# Mutating a nanobody against a Spirochaetota HMA domain-containing protein

The target was an HMA domain-containing protein from Spirochaetota.

Target sequence: MQEISLTLIKNSKSDLNRLNHTLENMEGLYEFNISKEENHLTAKIDQKLNAQHLINEINIHTGYKAF

Starting nanobody, numbered sequentially rather than by an antibody scheme: QVQLVESGGGLVQAGGSLRLSCAASGNLSGVEAVGWYRQTPGSQRELVATILREDGVFAGNTNYVDSVKGRFTISGDNAKNTVYLQMSSLKPEDTAVYYCNLVKDDVENDDFDDYWGQGTQVTVSS

Folding the sequences together gives this model.
Amino acid sequence: MQEISLTLIKNSKSDLNRLNHTLENMEGLYEFNISKEENHLTAKIDQKLNAQHLINEINIHTGYKAF
Amino acid sequence: QVQLVESGGGLVQAGGSLRLSCAASGNLSGVEAVGWYRQTPGSQRELVATILREDGVFAGNTNYVDSVKGRFTISGDNAKNTVYLQMSSLKPEDTAVYYCNLVKDDVENDDFDDYWGQGTQVTVSS
């Protein structure tokens, strides 16, 4: 298990419900926290889960940009 | 169109310091964040540090990869549209090409655009 910290940015297409849904359905993601300002994400992930895969899924499905 | 000009790389002894600069020009409307990445031969590019632009300024909302926390500081000079990476207590494992990345909200395409500099080499000798 590893803990990662990502920066988030949002625009008019960003949708917090879609972000939560994407993260809740991600295999290998055990827990996460999105800051009140929606600019910071921490997550505890399986060592087999590629952090870049998490970033890609956020960028594709949620309207946010993670990095 | 955004242009990024990186500078400040070079050869330094372990324990030394360098300051990288990333000067941005062009249409900076919609810039949301700047980051520094690094890459060694045979590896994927690694995020090193990010700074958010909030209300048109680089204020202090920053993030770092664990391996550089306490040693590297990202900051901005809003008057010069320049972001810095101050690197201290450098180690041989910090040797890499460092790239500046700028992320811009592309309102016309409802997406984010990434802009990259050409990179600057940092070499830390033991």

All structures and outcomes described here were predicted by computation, and none was checked by experiment.

## D111Y + D114E

The first variant, D111Y + D114E in CDR3, was predicted to be neutral, so the starting design remained the incumbent. Binder residue 111 only grazed target Asn11, whether as aspartate or tyrosine. At 114, glutamate kept the salt bridge to target Lys65 and added some packing against it, suggesting that either acid could reach this lysine.

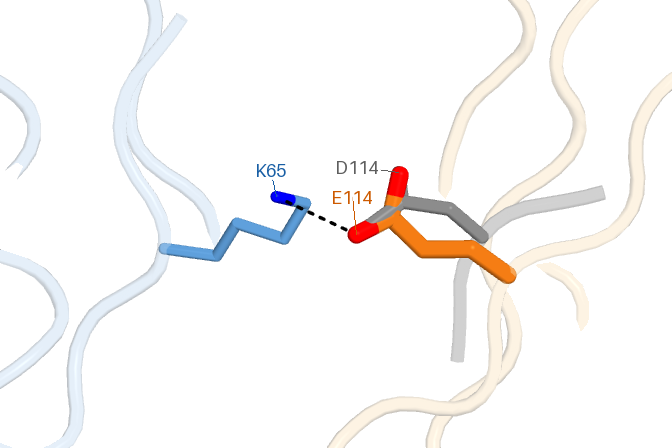
D114E beside target Lys65, with the old side chain in gray, the new one in orange and the target in blue. Dashes in these pictures mark polar contacts in a single prediction; the text follows the consensus of the predictions, so the two can differ.

## F112H + D114N

F112H + D114N was predicted to be deleterious and was dropped. In the incumbent, Phe112 lay against target Ile9, Lys10, Asn11 and Lys65, while Asp114 paired with that same Lys65. The variant could not be placed reliably on the target. A smaller, more polar ring and the loss of a charge were both plausible causes, but they could not be separated.

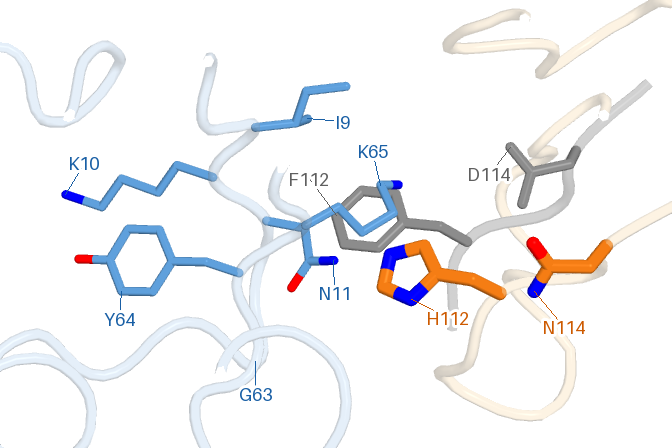
F112H + D114N with target Ile9 to Asn11 and Gly63 to Lys65.

## T50V + D110G

Combining T50V in CDR2 with D110G in CDR3 was predicted to be beneficial, and this variant became the incumbent. Valine, similar to threonine in shape but without the hydroxyl, gave up a hydrogen bond to target Thr7 and stayed against target Phe67. Glycine lost the aspartate's packing on target Lys13, and binder Leu52 traded target Asn39 for Ile9. A nonpolar neighbour may have suited Phe67, or glycine may have relaxed the loop; neither mutation was tried alone.

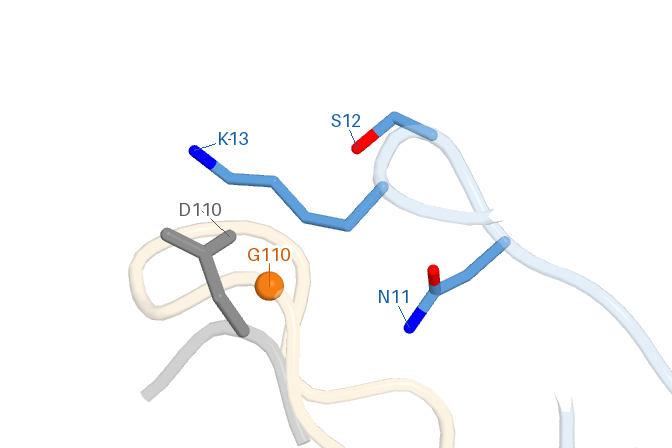
D110G near target Asn11, Ser12 and Lys13.

## E32Y

The prediction for E32Y, in CDR1, was neutral, and the incumbent stood. Tyrosine rested on target Ile9 as glutamate had. Further away, the binder's framework residues Gln44 and Glu46 came against target Gln52, and Gln44 hydrogen-bonded to target Asn56, while binder Val103 lost its packing on Ile9. These shifts brought no apparent net advantage.

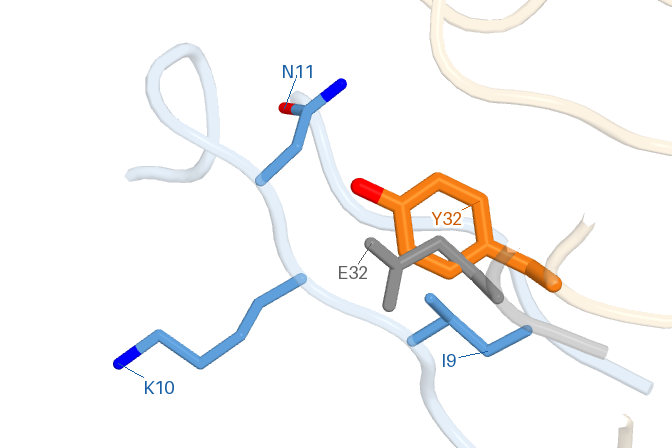
E32Y alongside target Ile9, Lys10 and Asn11.

## V103D + D111N

V103D + D111N came out as deleterious in the prediction and was not kept. Binder Val103 had packed against target Ile9, Lys65 and Phe67. Aspartate formed a salt bridge to Lys65 but left both hydrophobic partners, and the nanobody adopted a different pose, with residue 111 skimming target Arg18 and Ile60 instead of Asn11. The likeliest reading was that a new ion pair did not pay for putting a charge on a largely nonpolar patch, though D111N may have contributed.

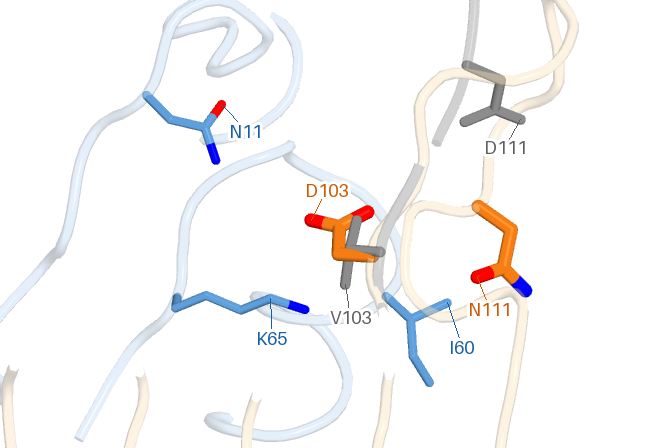
V103D + D111N with target Asn11, Ile60 and Lys65, the earlier binder superimposed on the variant's pose.

## E54H

E54H, in CDR2, was predicted to be neutral and was not carried forward. The glutamate had only brushed target Asn39, and histidine found no consistent partner. Binder Gln44, Leu47 and Asn63 gained hydrogen bonds to the target, while binder Val103 slipped off target Ile9. Position 54 itself seemed peripheral.

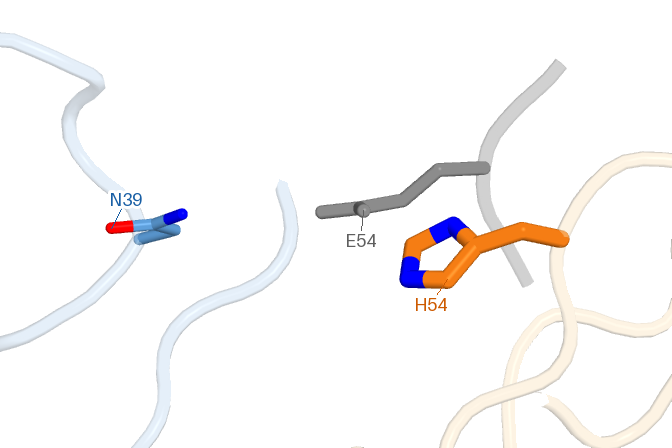
E54H shown with target Asn39.

## D105N

With D105N the predicted effect was beneficial, making this variant the incumbent. The binder's new asparagine kept a hydrogen bond to target Asn11 and added one to the backbone of target Lys10. An amide can donate hydrogen bonds where a carboxylate only accepts them, which may have suited this target loop. The framework contacts with target Gln52 and Asn56 also appeared, while binder Leu52 and Val103 came away from target Ile9.

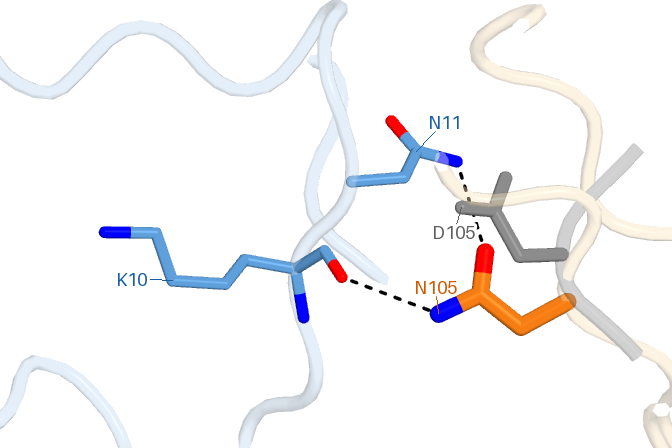
D105N next to target Lys10 and Asn11.

## F112Y

F112Y was predicted to be beneficial and joined the incumbent's mutations. Phenylalanine had sat between two stretches of the target, Ile9 to Asn11 and Tyr64 to Lys65. Tyrosine retained most of that packing and hydrogen-bonded to the backbones of target Ile9 and Gly63. Its hydroxyl probably helped by engaging main-chain groups that a plain phenyl ring could not satisfy.

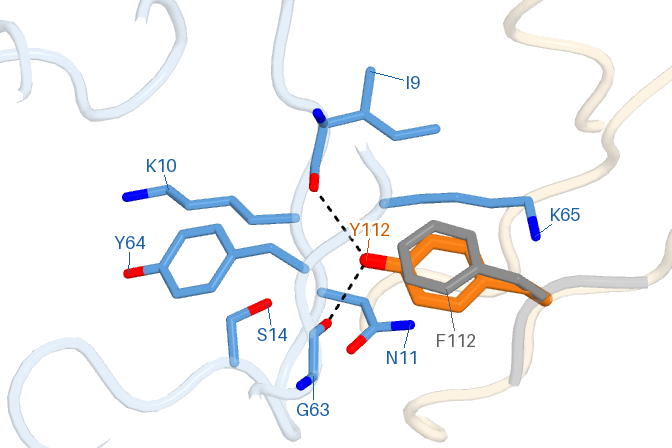
F112Y among target residues including Ile9, Asn11, Gly63, Tyr64 and Lys65.

## N101Q + V103I

The pair N101Q + V103I was predicted to be deleterious, leaving the incumbent in place. Binder residue 101, previously without a stable partner, now just reached target Phe67. Isoleucine at 103 held on to Phe67 but lost the packing that valine had made on target Lys65. Each mutation added a carbon, so crowding was possible, though neither could be singled out.

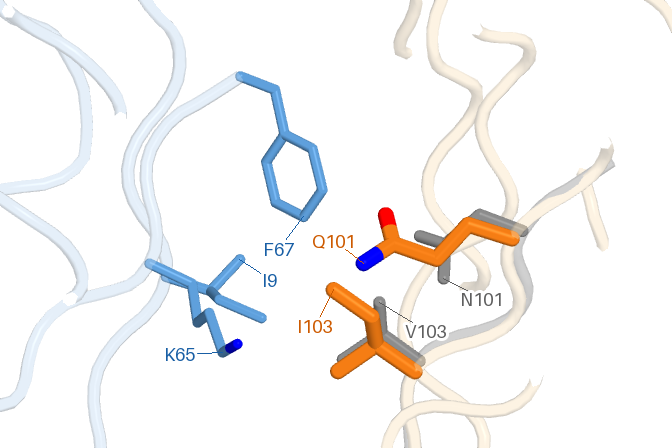
N101Q + V103I with target Ile9, Lys65 and Phe67.

## N105E

N105E was predicted to be strongly deleterious and was discarded. Binder Asn105 had hydrogen-bonded to target Asn11 and the Lys10 backbone; with glutamate, no dependable arrangement of the complex emerged. The mutation removed a donor, restored a negative charge and lengthened the side chain, any of which might have disturbed the fit against the loop.

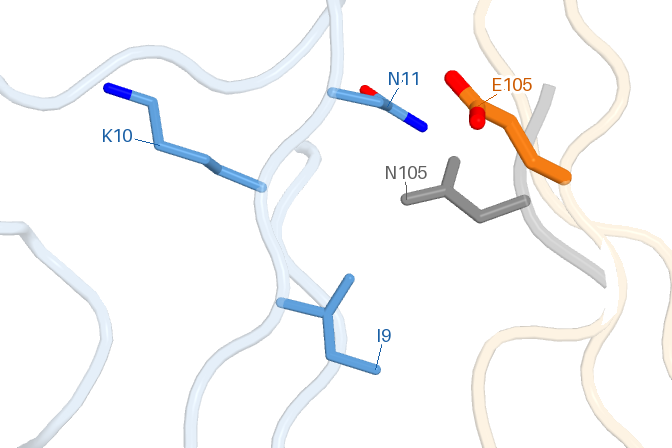
N105E with target Ile9, Lys10 and Asn11.

## Y112S

For Y112S, the prediction was strongly deleterious, and the incumbent kept its tyrosine. That residue had spanned the target from Ile9 and Asn11 across to Gly63, Tyr64 and Lys65, whereas the serine variant had no trustworthy pose. Serine also carries a hydroxyl, but it presumably lacked both the bulk to fill this site and the reach to meet the backbone around it.

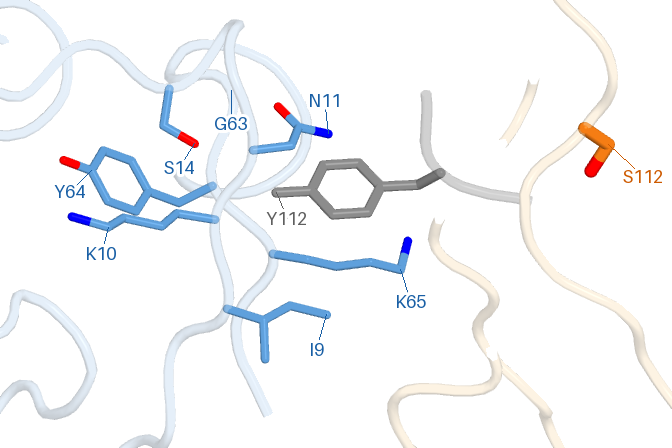
Y112S overlaid on the earlier design's pose, with target Ile9 to Asn11, Ser14 and Gly63 to Lys65.

## N105D

The reversion N105D was predicted to be strongly deleterious, so asparagine stayed. Aspartate still hydrogen-bonded to target Asn11 but not to the Lys10 backbone, and binder Gln44 and Glu46 let go of the target helix bearing Gln52 and Asn56. A new bond from binder Tyr112 to the Asn11 backbone evidently did not compensate. Because aspartate and asparagine are nearly the same size, this pointed to charge or hydrogen-bond donation, rather than length alone, as the difficulty with acids here.

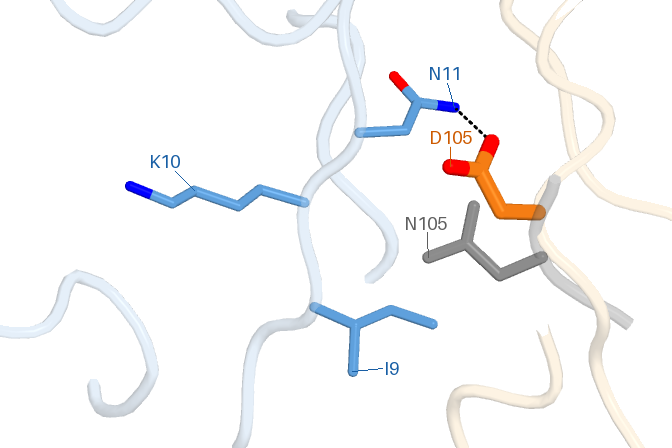
N105D beside target Ile9, Lys10 and Asn11.

## G110K + Y112W

G110K + Y112W was predicted to be beneficial and took over as the incumbent. Tryptophan packed against target Ile9, Lys10, Asn11 and Lys65 and kept a hydrogen bond to the Gly63 backbone, though not to that of Ile9. Lysine at 110 made only glancing contact with target Ser12 and Lys13, where the glycine backbone had bonded to Ser12.

Neighbouring contacts shifted as well. The backbone of binder Asp111 gained a bond to target Asn11, and binder Leu52 returned to Ile9. Binder Asn105 exchanged its Lys10 bond for packing on Asn11, and binder Val107 released Asn11 and Ser12. The broad indole, with its own donor, was the more obvious source of the gain, but the two mutations were never separated.

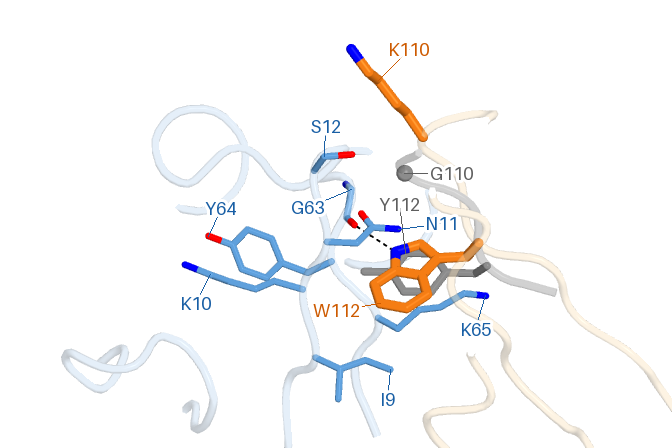
G110K + Y112W with target Ile9 to Ser12 and Gly63 to Lys65.

## N105E in the Trp112 background

Tried on the new incumbent, N105E was predicted to be deleterious and was rejected. Glutamate still lay against target Asn11 but lacked the asparagine's hydrogen bond to it, and the bond from the binder's Asp111 backbone to Asn11 disappeared too. Binder Glu32 gained packing on target Ile9. Since the incumbent already lacked the bond to target Lys10, the preference for asparagine seemed to rest on more than that interaction.

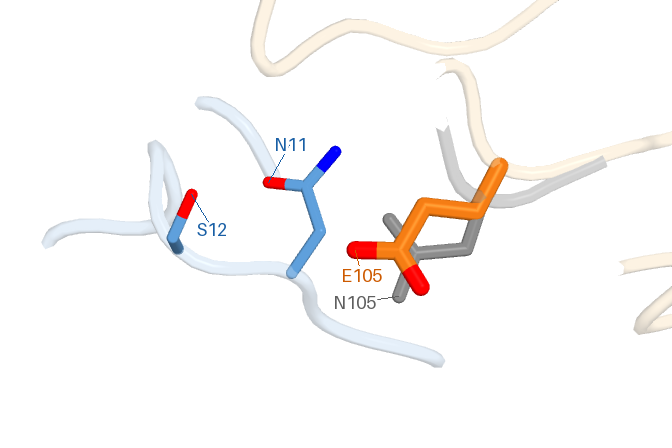
N105E near target Asn11 and Ser12.

## V50I + L52Y

Together, the CDR2 mutations V50I + L52Y were predicted to be strongly deleterious, and neither was retained. In the incumbent, Val50 sat on target Phe67 and Leu52 on target Thr7 and Ile9. The variant gave no reliable complex to inspect. Both side chains had grown, so they may have overfilled a closely fitting patch on the target's strands.

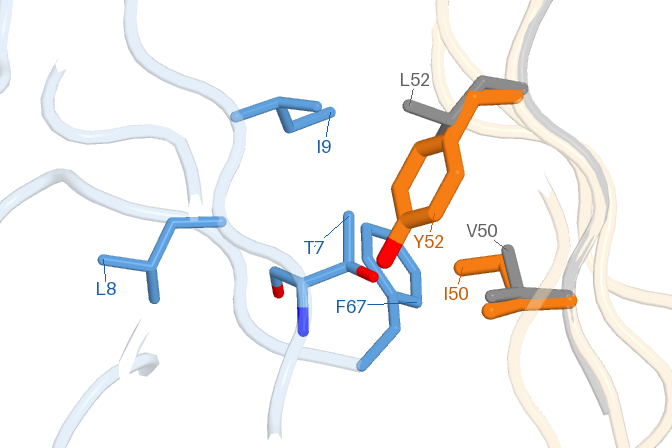
V50I + L52Y laid onto the earlier design's pose, with target Thr7, Leu8, Ile9 and Phe67.

## L52F + K110Y

A strongly deleterious effect was predicted for L52F + K110Y, and the incumbent was unchanged. Phenylalanine kept the leucine's contacts with target Thr7 and Ile9 and also reached Phe67, but binder Asn63 lost its hydrogen bond to the backbone of target Ser5. Tyrosine at 110, like lysine, scarcely met the target. The ring at 52 may have nudged the binder off the target's strand, but the contacts did not fully explain so large a loss, and K110Y could have played a part.

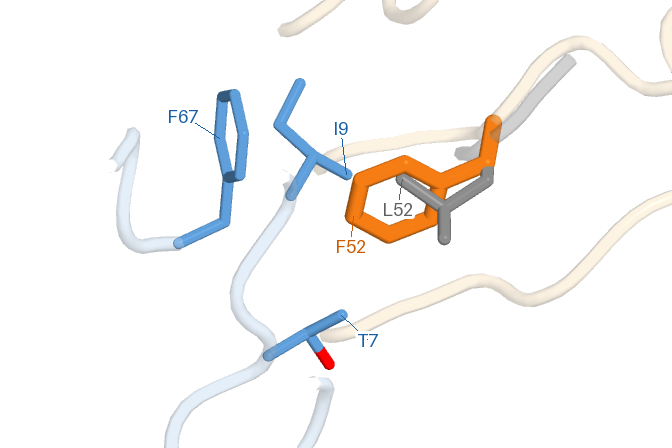
L52F with target Thr7, Ile9 and Phe67.

## V50L

V50L was predicted to be deleterious, and valine remained. Locally the contacts grew: leucine touched target Thr7 as well as Phe67, binder Asn63 bonded to Thr7, and binder Trp112 reached target Tyr64. However, binder Gln44 and Glu46 lost their hold on the target helix at Gln52 and Asn56. The longer side chain may have shifted how the nanobody sat, gaining nearby contacts at the expense of the overall fit.

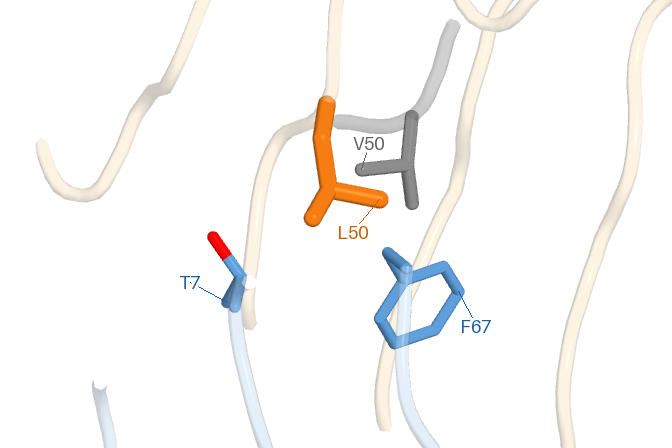
V50L beside target Thr7 and Phe67.

## D111G + D114N

The prediction for D111G + D114N was deleterious, and both aspartates stayed in the incumbent. Glycine at 111 preserved the backbone hydrogen bond to target Asn11 but lost the salt bridge to target Lys13. Asparagine at 114 reduced the salt bridge with target Lys65 to a hydrogen bond, and binder Asn105 stopped packing on Asn11. Lost charge pairing was the natural explanation, although each mutation's share was unknown.

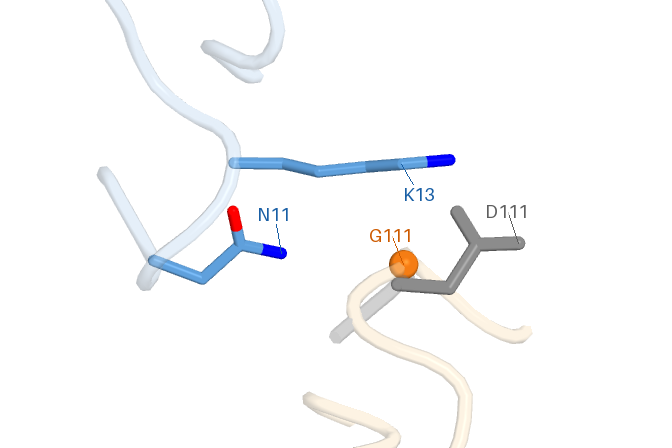
D111G with target Asn11 and Lys13.

## The final design: T50V + D105N + D110K + F112W

The best design overall was the incumbent established by G110K + Y112W. Relative to the starting nanobody, its mutations were together predicted to be strongly beneficial, and its interface was modelled with confidence.

Final sequence: QVQLVESGGGLVQAGGSLRLSCAASGNLSGVEAVGWYRQTPGSQRELVAVILREDGVFAGNTNYVDSVKGRFTISGDNAKNTVYLQMSSLKPEDTAVYYCNLVKNDVENKDWDDYWGQGTQVTVSS

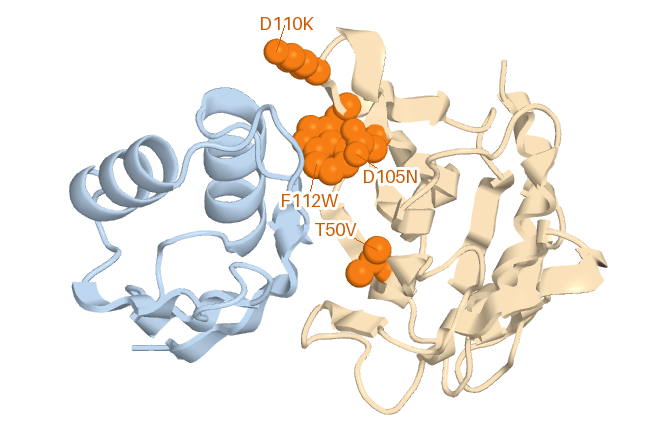
The whole final complex, with the target in pale blue, the binder in pale orange and the side chains that differ from the start as orange spheres.

## What the predictions favored against this target

In CDR3, the predictions favored a large aromatic residue with a hydrogen-bond donor at binder position 112, lying between target Ile9 to Asn11 and Gly63 to Lys65. Tyrosine improved on phenylalanine, and tryptophan did better again in company with G110K. At 105, facing target Asn11, asparagine was preferred to either acid. Acids did appear useful at binder positions 111 and 114, opposite target Lys13 and Lys65, although that evidence came only from paired mutations.

Over the target's strands, compact aliphatic side chains were favored: binder Val50 and Val103, along with Ala33, against target Phe67, and binder Leu52 against target Thr7 and Ile9. The binder's framework completed the interface, with Asn63 bonding to the target backbone at Ser5 and Phe67, and Gln44, Glu46 and Leu47 meeting the target helix. Binder positions 32 and 54 were indifferent to the mutations tried.

The predictions argued against an acid at 105, a small residue at 112 and leucine at 50. Less certainly, because the mutations came in pairs, they also disfavored aromatic rings at 52, charge or extra bulk at 103, and removing the acid at 114.